User: How can a nanobody grip a surface where greasy side chains lie among charges of both signs and exposed backbone? Covering the first may mean burying the others, which then need polar partners. The site belongs to a DUF1840 domain-containing protein from Burkholderiales.

Target: MLYKFKSKATGDLIMLEPQGRQILQIMGKEPSAKGIVLASEMPQAIKALQEAVVREEAELEAAQQATQDQAAQETAHKSSAHHISLRQRVVPFIDMLQRAHAENVDVVWGV

Starting nanobody: QVQLVESGGGLVQPGGSLRLSCAASGFSLDDYNVYLMGWFRQAPGQGLEAVAAIYGDDGSTYYADSVKGRFTISRDNSKNTLYLQMNSLRAEDTAVYYCAAQLRDYSSSYGFLLYWGQGTLVTVSS

A model of the two together, with the target as the first chain:
Amino acid sequence: MLYKFKSKATGDLIMLEPQGRQILQIMGKEPSAKGIVLASEMPQAIKALQEAVVREEAELEAAQQATQDQAAQETAHKSSAHHISLRQRVVPFIDMLQRAHAENVDVVWGV
Amino acid sequence: QVQLVESGGGLVQPGGSLRLSCAASGFSLDDYNVYLMGWFRQAPGQGLEAVAAIYGDDGSTYYADSVKGRFTISRDNSKNTLYLQMNSLRAEDTAVYYCAAQLRDYSSSYGFLLYWGQGTLVTVSS
């Protein structure tokens, strides 16, 4: 399943289902087949996404520092690399929200 | 300007292998404006399924659960080509496979552009 986010202020943004669900949950949205982020919600949504990125990166760095075996660190890092980085997925979506908010238009999906 | 051209589809027996190619023109695969490149498929009477993808910013990969361990996505920047190596093929892998690219377009008020190839048919049949 794909999430296709649409706004009058931007072109469409496709996200693969695991990352799209995660982003919706961080914003407090149901990861349903369709929905909306109102222009009025976007500052809070952007803040929530930015804080989640900071939290995940801090947790990953702490986990890497706790491992003393270099081979185990590299293996754990590879396992974390199979977990797609939140920062790399959030930045394009934050860009979309910022543009939509500046134009006072909504972001929708599933429609 | 931007074009994606798939090749490498065909008929193969179950357990066989194929390598799909997607030649890109009008942009470089390693350009930081590339957000996502990937392979998508559509079986007859089915919806579109994401098969595998490479994220442009750090090169991390995604695989659908149905293909993990059997398919490998890769790119060759010198040939500006995206690949899908498909091993241990099964009948349920039969589909039209599409290459797609999602680029940031700073010359446009939309900010993102989505491009699709025309597709290449893969048939897995004994």

Reply: It has to match shape and polarity together, and the starting nanobody has no reliable predicted pose. The structures and binding effects here may be believable, but all are computed and none measured. Numbering runs sequentially along each chain, without an antibody scheme.

User: What does Y55F do in the binder's CDR2?

Reply: The mutant is inferior by the score, so the starting design remains the current lead. The edit keeps the aromatic ring and removes its hydroxyl, but neither version is placed reliably enough for contacts to explain the drop.

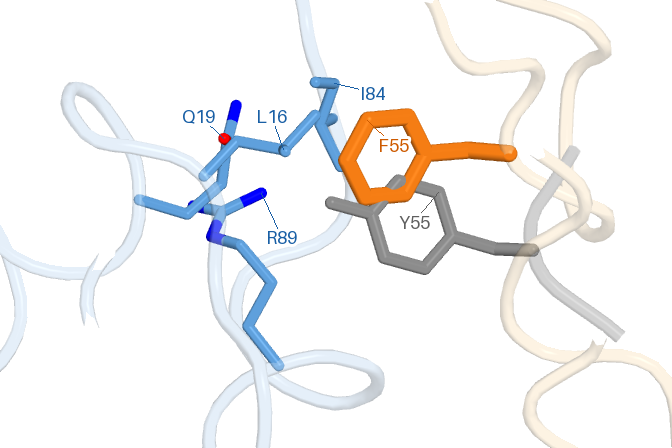
Y55F, with the old side chain in gray, the new in orange, and target L16, Q19, I84 and R89 in blue. Only one of the repeated predictions is pictured each time, with dashes for its possible hydrogen bonds; the text counts only contacts that most of the models share.

User: What about Y35R/Y62H?

Reply: By the score, this pair is inferior too. A CDR1 tyrosine becomes a flexible cation and a CDR2 tyrosine a smaller polar ring. The pose stays uncertain, and so does the cause.

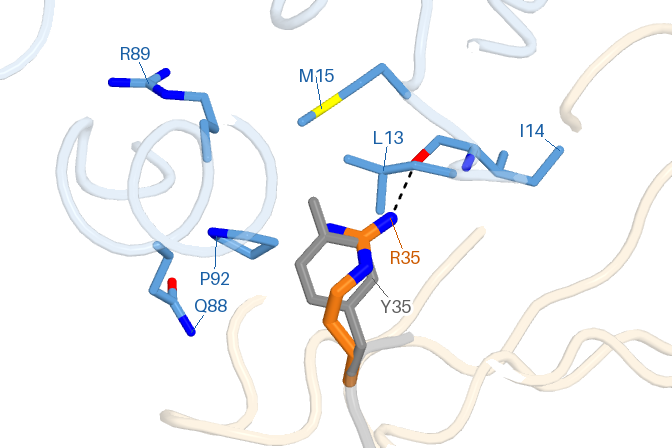
Y35R near target L13, M15, R89 and P92.

User: How does Y55L/Y110T fare?

Reply: It scores as inferior to the current lead. Smaller branched side chains replace aromatic rings in CDR2 and CDR3, and there is still no dependable interface to interpret.

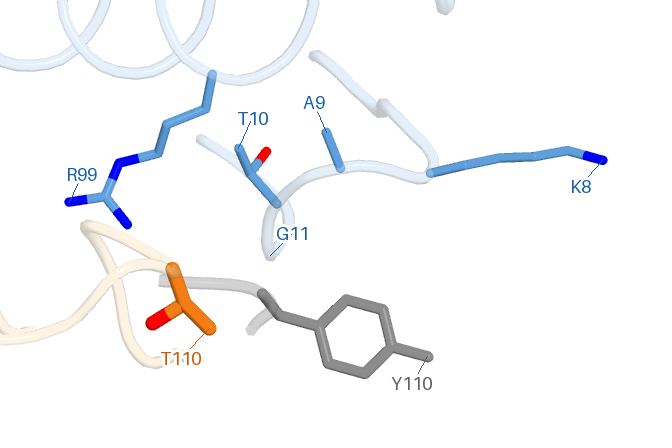
Y110T beside target K8, A9, T10, G11 and R99.

User: And Y62L alone?

Reply: The score marks it inferior. Leucine offers CDR2 a hydrophobic surface without a ring or hydroxyl, but the binder's placement remains unresolved.

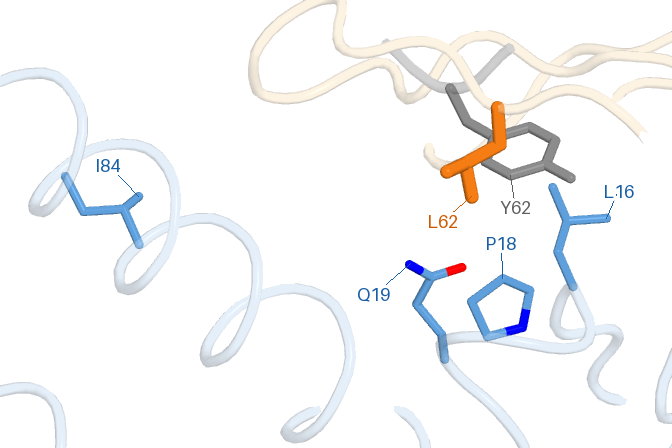
Y62L with target L16, P18, Q19 and I84.

User: What happens with A53M/Y62F?

Reply: This mutant is inferior by the score, again without a trustworthy pose. CDR2 gains bulk at 53 and loses a hydroxyl at 62. Every replacement of binder Y62 so far accompanies a decline, suggesting that tyrosine suits the position, though only Y62L tests it alone.

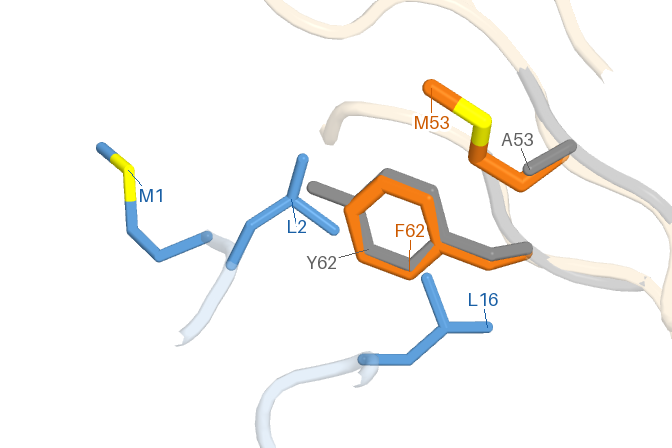
A53M/Y62F near target M1, L2 and L16, with the old binder laid onto the new pose.

User: What comes of Y55D/S109P?

Reply: It is superior by the score and becomes the current lead. A well-defined pose appears, in which binder D55 lies against target L16 and Q19 and forms a salt bridge with target R89. In CDR3, the backbone of P109 hydrogen-bonds to target R99. Charge pairing may locate CDR2 while proline stiffens CDR3, but the edits arrive together and neither can claim the gain.

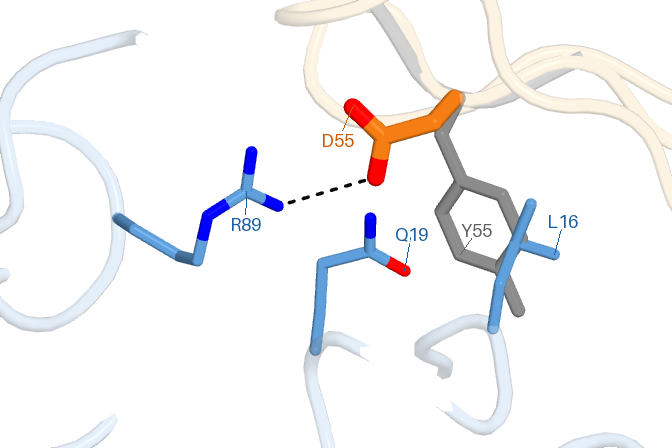
Y55D with target L16, Q19 and R89, the old binder superimposed on the new pose.

User: How about F112A in CDR3?

Reply: The score rates it superior, and the edit is carried forward. Binder F112 rests against target G11, D12, L13 and P92, whereas alanine only grazes the last two. Elsewhere, binder D55 and S60 lose their contacts with target Q19, and P109 its hydrogen bond to target R99. These losses do not explain an improvement; perhaps the large ring crowds the loop against the target.

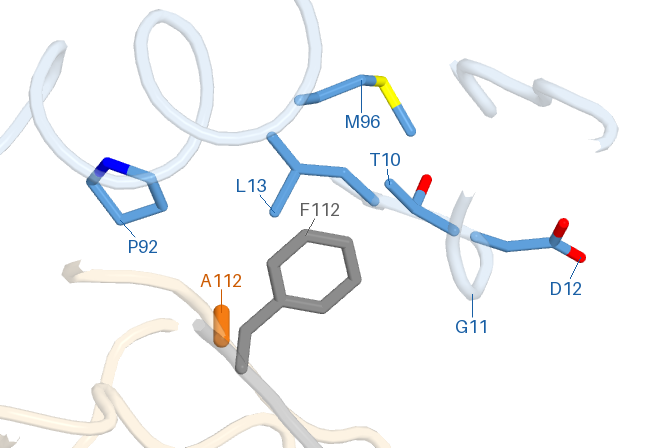
F112A among target G11, D12, L13 and P92.

User: What does R104Y/Y106P change?

Reply: It is about level by the score, so the current lead stands. Binder R104 touches target Q88 and hydrogen-bonds to its backbone; in a shifted pose, Y104 lies along target V91, P92 and D95 instead. Further along CDR3, Y106 has no consistent partner, while P106 bonds through its backbone to target R99. Binder Y35 switches its hydrogen bond from the backbone of target R89 to that of Q88. Gains and losses seem to cancel.

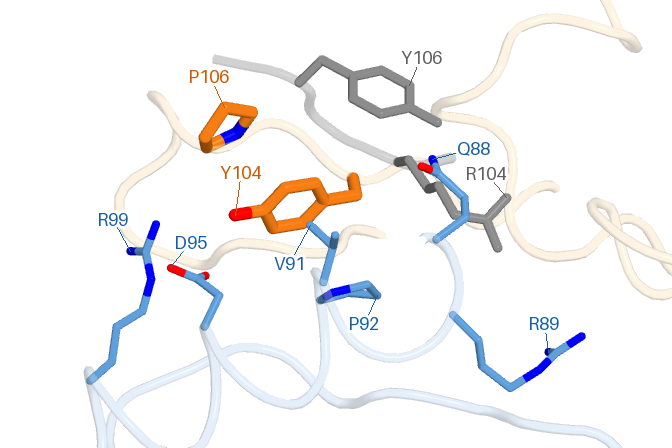
R104Y/Y106P beside target Q88, V91, P92, D95 and R99.

User: And L36T/R104L?

Reply: That mutant is far inferior by the score. In CDR1, L36 covers target I14, M15 and L16, and threonine exchanges that packing for a hydrogen bond to the I14 backbone. Binder L104 reaches target P92 but cannot keep arginine's bond to the Q88 backbone. Uncovering the hydrophobic patch is a plausible cost, though either edit could be responsible.

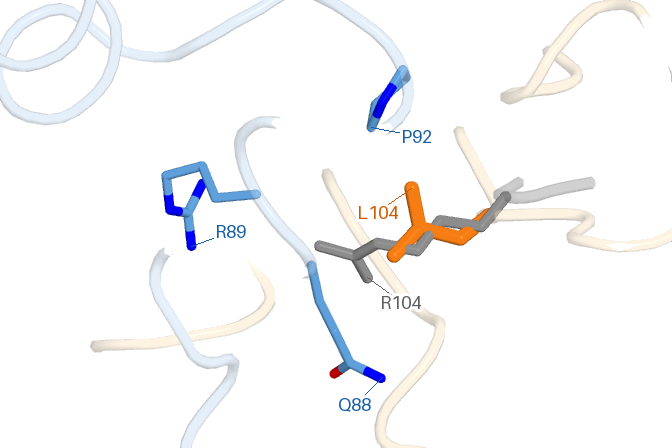
R104L near target Q88, R89 and P92.

User: Where does Y35Q/D55S land?

Reply: It scores as far inferior, and the pose becomes unreliable. In the current lead, binder Y35 nestles among target L13, M15, R89 and P92 and hydrogen-bonds to the R89 backbone, while binder D55 pairs with that arginine's charge. Glutamine lacks the broad ring and serine the charge, so both holds on target R89 may weaken together.

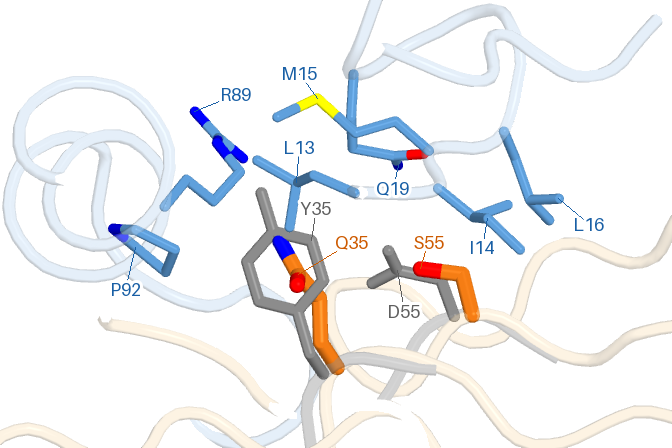
Y35Q/D55S with target L13, M15, L16, R89 and P92.

User: What is the result of Y35R/R104K?

Reply: By the score it is far inferior, with no clear placement left. Arginine at binder position 35 puts a positive charge where tyrosine meets hydrophobic residues and target R89, probably a poor match. Lysine keeps the charge at 104 but may not reproduce arginine's hydrogen bond to the target Q88 backbone.

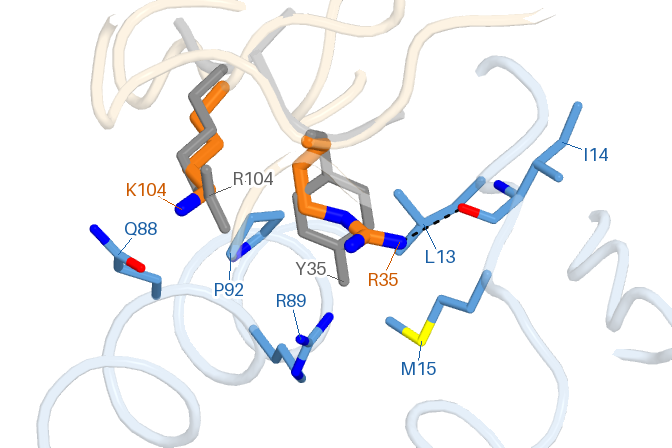
Y35R/R104K near target L13, M15, Q88, R89 and P92.

User: And D55S/Y106S?

Reply: This one is also far inferior by the score and has no settled pose. Binder D55 touches target L16 and pairs with R89, whereas binder Y106 makes no lasting contact. Suspicion falls on D55S, which is shared with another steep decline, but Y106 could be supporting the shape of CDR3.

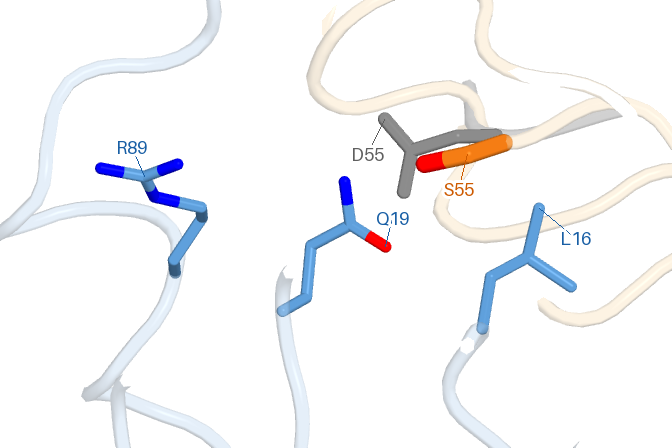
D55S beside target L16, Q19 and R89.

User: How does D57W/G111N compare?

Reply: It is inferior to the current lead by the score. In CDR2, tryptophan keeps aspartate's contacts with target I84 and R89 and adds Q88, but gives up the salt bridge to R89. In CDR3, N111 presses on target D95, which glycine only skims. Binder Y35 and R104 also lose their hydrogen bonds to the target backbone, so the added packing apparently fails to repay the polar losses.

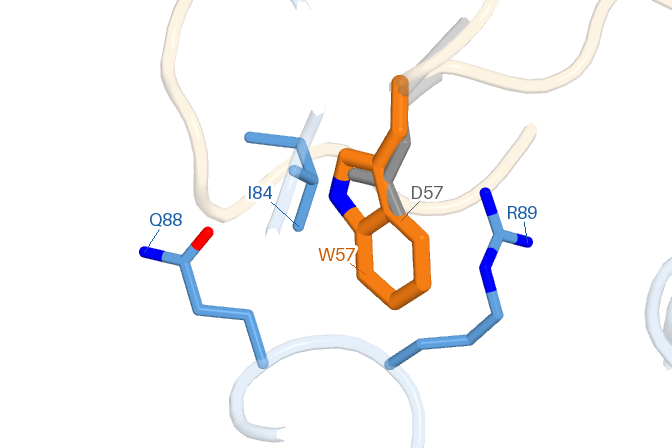
D57W with target I84, Q88 and R89.

User: What about Q102N/Y110E, both in CDR3?

Reply: The score finds it far inferior. The shorter N102 still touches target L13 and bonds to the I14 backbone, but no longer packs against I14. Binder Y110 leans on target V91, while glutamate merely brushes target A9, T10, G11 and R99. Binder D58 also loses a hydrogen bond to target Q19. Reduced packing and a poorly paired charge could both contribute.

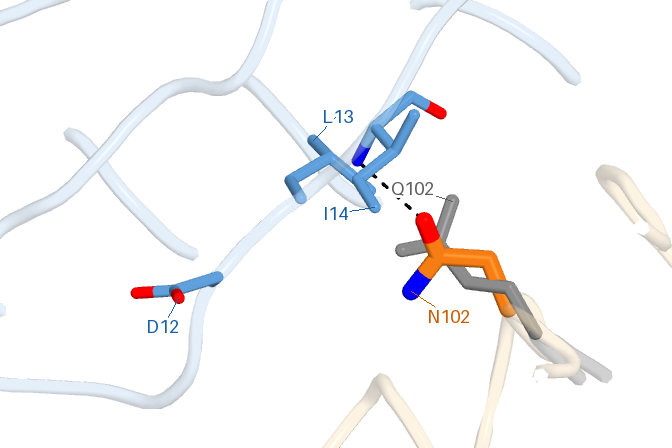
Q102N alongside target D12, L13 and I14.

User: What does D57L/Y110S do?

Reply: It leaves the score essentially unchanged and is not kept. Binder L57 trades the salt bridge to target R89 for packing that extends to Q88. Binder S110 loses tyrosine's contact with target V91 and hardly reaches P92 and D95. Binder Y35 lets go of target R89, but D55 and S60 regain target Q19, which may compensate. Neither D57 nor Y110 appears indispensable here.

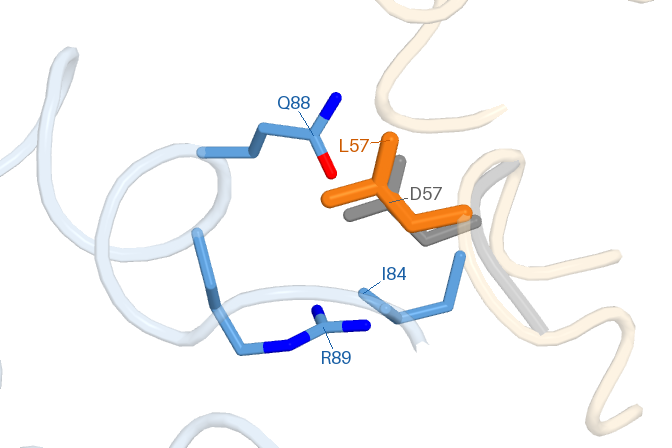
D57L near target I84, Q88 and R89.

User: And D55Y/R104Y?

Reply: Superior by the score, it becomes the current lead. The pose shifts, and binder Y104 leaves arginine's partner, target Q88, to lie against L13, P92 and D95, hydrogen-bonding to D95 and the backbones of P92 and M96. The restored binder Y55 forfeits the salt bridge but covers target L16 and R89 and bonds to Q19. Binder S60 gains a hydrogen bond to target R89, and framework F40 meets target L16.

An acid at 55 is therefore unnecessary in this setting, perhaps because tyrosine supplies packing that serine cannot. Since R104Y brings no net gain alongside Y106P, its value may depend on the accompanying edit.

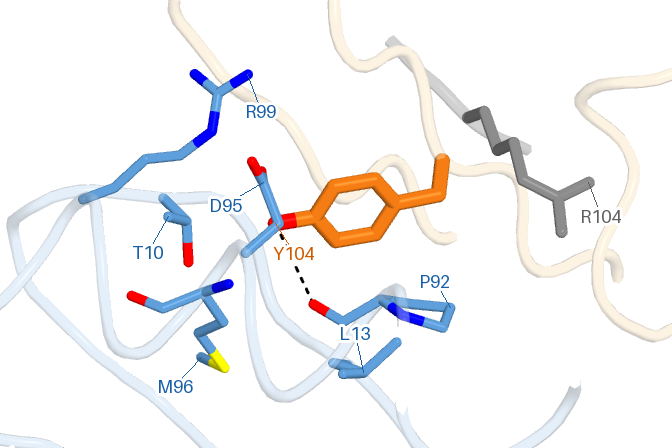
R104Y among target L13, P92, D95 and M96, with the old binder overlaid on the new pose.

User: How does L36F/Y110R turn out?

Reply: The mutant is superior by the score, and both edits are kept. Binder F36 covers target I14 and L16 as leucine does, with a broader surface. Binder R110 retains the backbone-to-backbone hydrogen bond with target G11, and adds packing against T10 and bonds to the K8 and T10 backbones. Binder Y35 gains contact with target L13 and M15, while Y55 loses its bond to Q19. Arginine's long reach and multiple donors plausibly suit the loop's carbonyls, though the phenylalanine may matter as much.

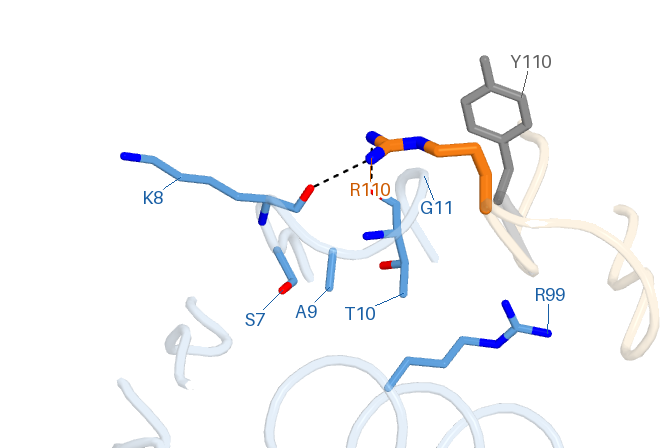
Y110R beside target K8, A9, T10 and G11.

User: What happens with D58W/R110W?

Reply: It is far inferior by the score, and the binder can no longer be placed reliably. In the current lead, D58 in CDR2 forms a salt bridge with target R89, and R110 bonds to the target loop. Tryptophan can replace neither the negative charge nor arginine's array of donors, and its bulk may be hard to accommodate at either position.

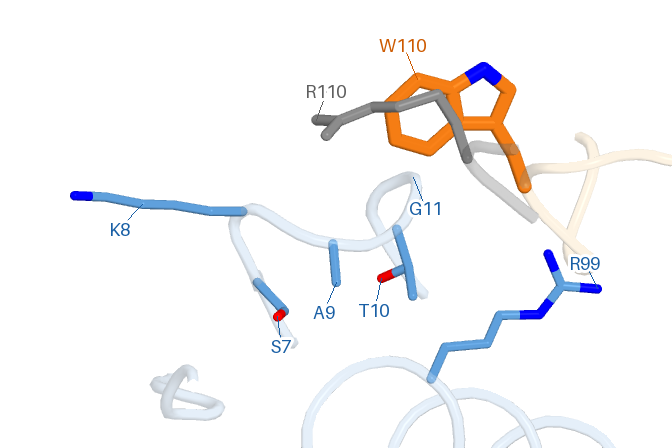
R110W near target K8, T10, G11 and R99.

User: Which design is best overall?

Reply: The one carrying L36F/R104Y/S109P/Y110R/F112A, with its original tyrosine back at 55. It is far superior to the start by the score, and its interface is predicted with confidence.

Final nanobody: QVQLVESGGGLVQPGGSLRLSCAASGFSLDDYNVYFMGWFRQAPGQGLEAVAAIYGDDGSTYYADSVKGRFTISRDNSKNTLYLQMNSLRAEDTAVYYCAAQLYDYSSPRGALLYWGQGTLVTVSS

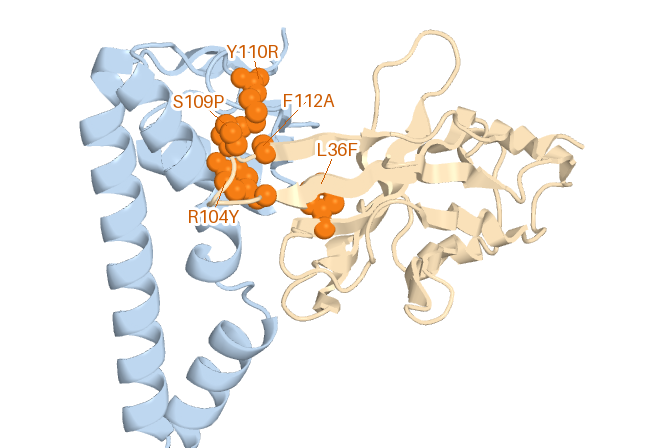
The final complex, with the target pale blue, the binder pale orange, and side chains that differ from the start as orange spheres.

User: What does this target want from a binder?

Reply: The predictions favor aromatic cover for the target's hydrophobic stretch from L13 to L16, supplied by binder Y35, F36, Y55 and Y62 with framework F40 and W116. Binder Q102 hydrogen-bonds to the backbone of target D12 and I14. Target R89 is met with both packing and charge, from binder Y35 and Y55 and the acids D57 and D58.

In CDR3, they favor tyrosines at 104 and 106 against the target helix around P92 and D95, backbone hydrogen bonds from 106, 108 and 109 to target R99, a long hydrogen-bond donor at 110 for the target loop from K8 to G11, and a small residue at 112.

They disfavor arginine or glutamine at binder position 35, threonine at 36, serine at 55, a shortened side chain at 102, glutamate at 110, tryptophan at 57, 58 or 110, and phenylalanine at 112. Except at 112, these warnings come from paired edits, so they apply more firmly to the combinations than to any single residue.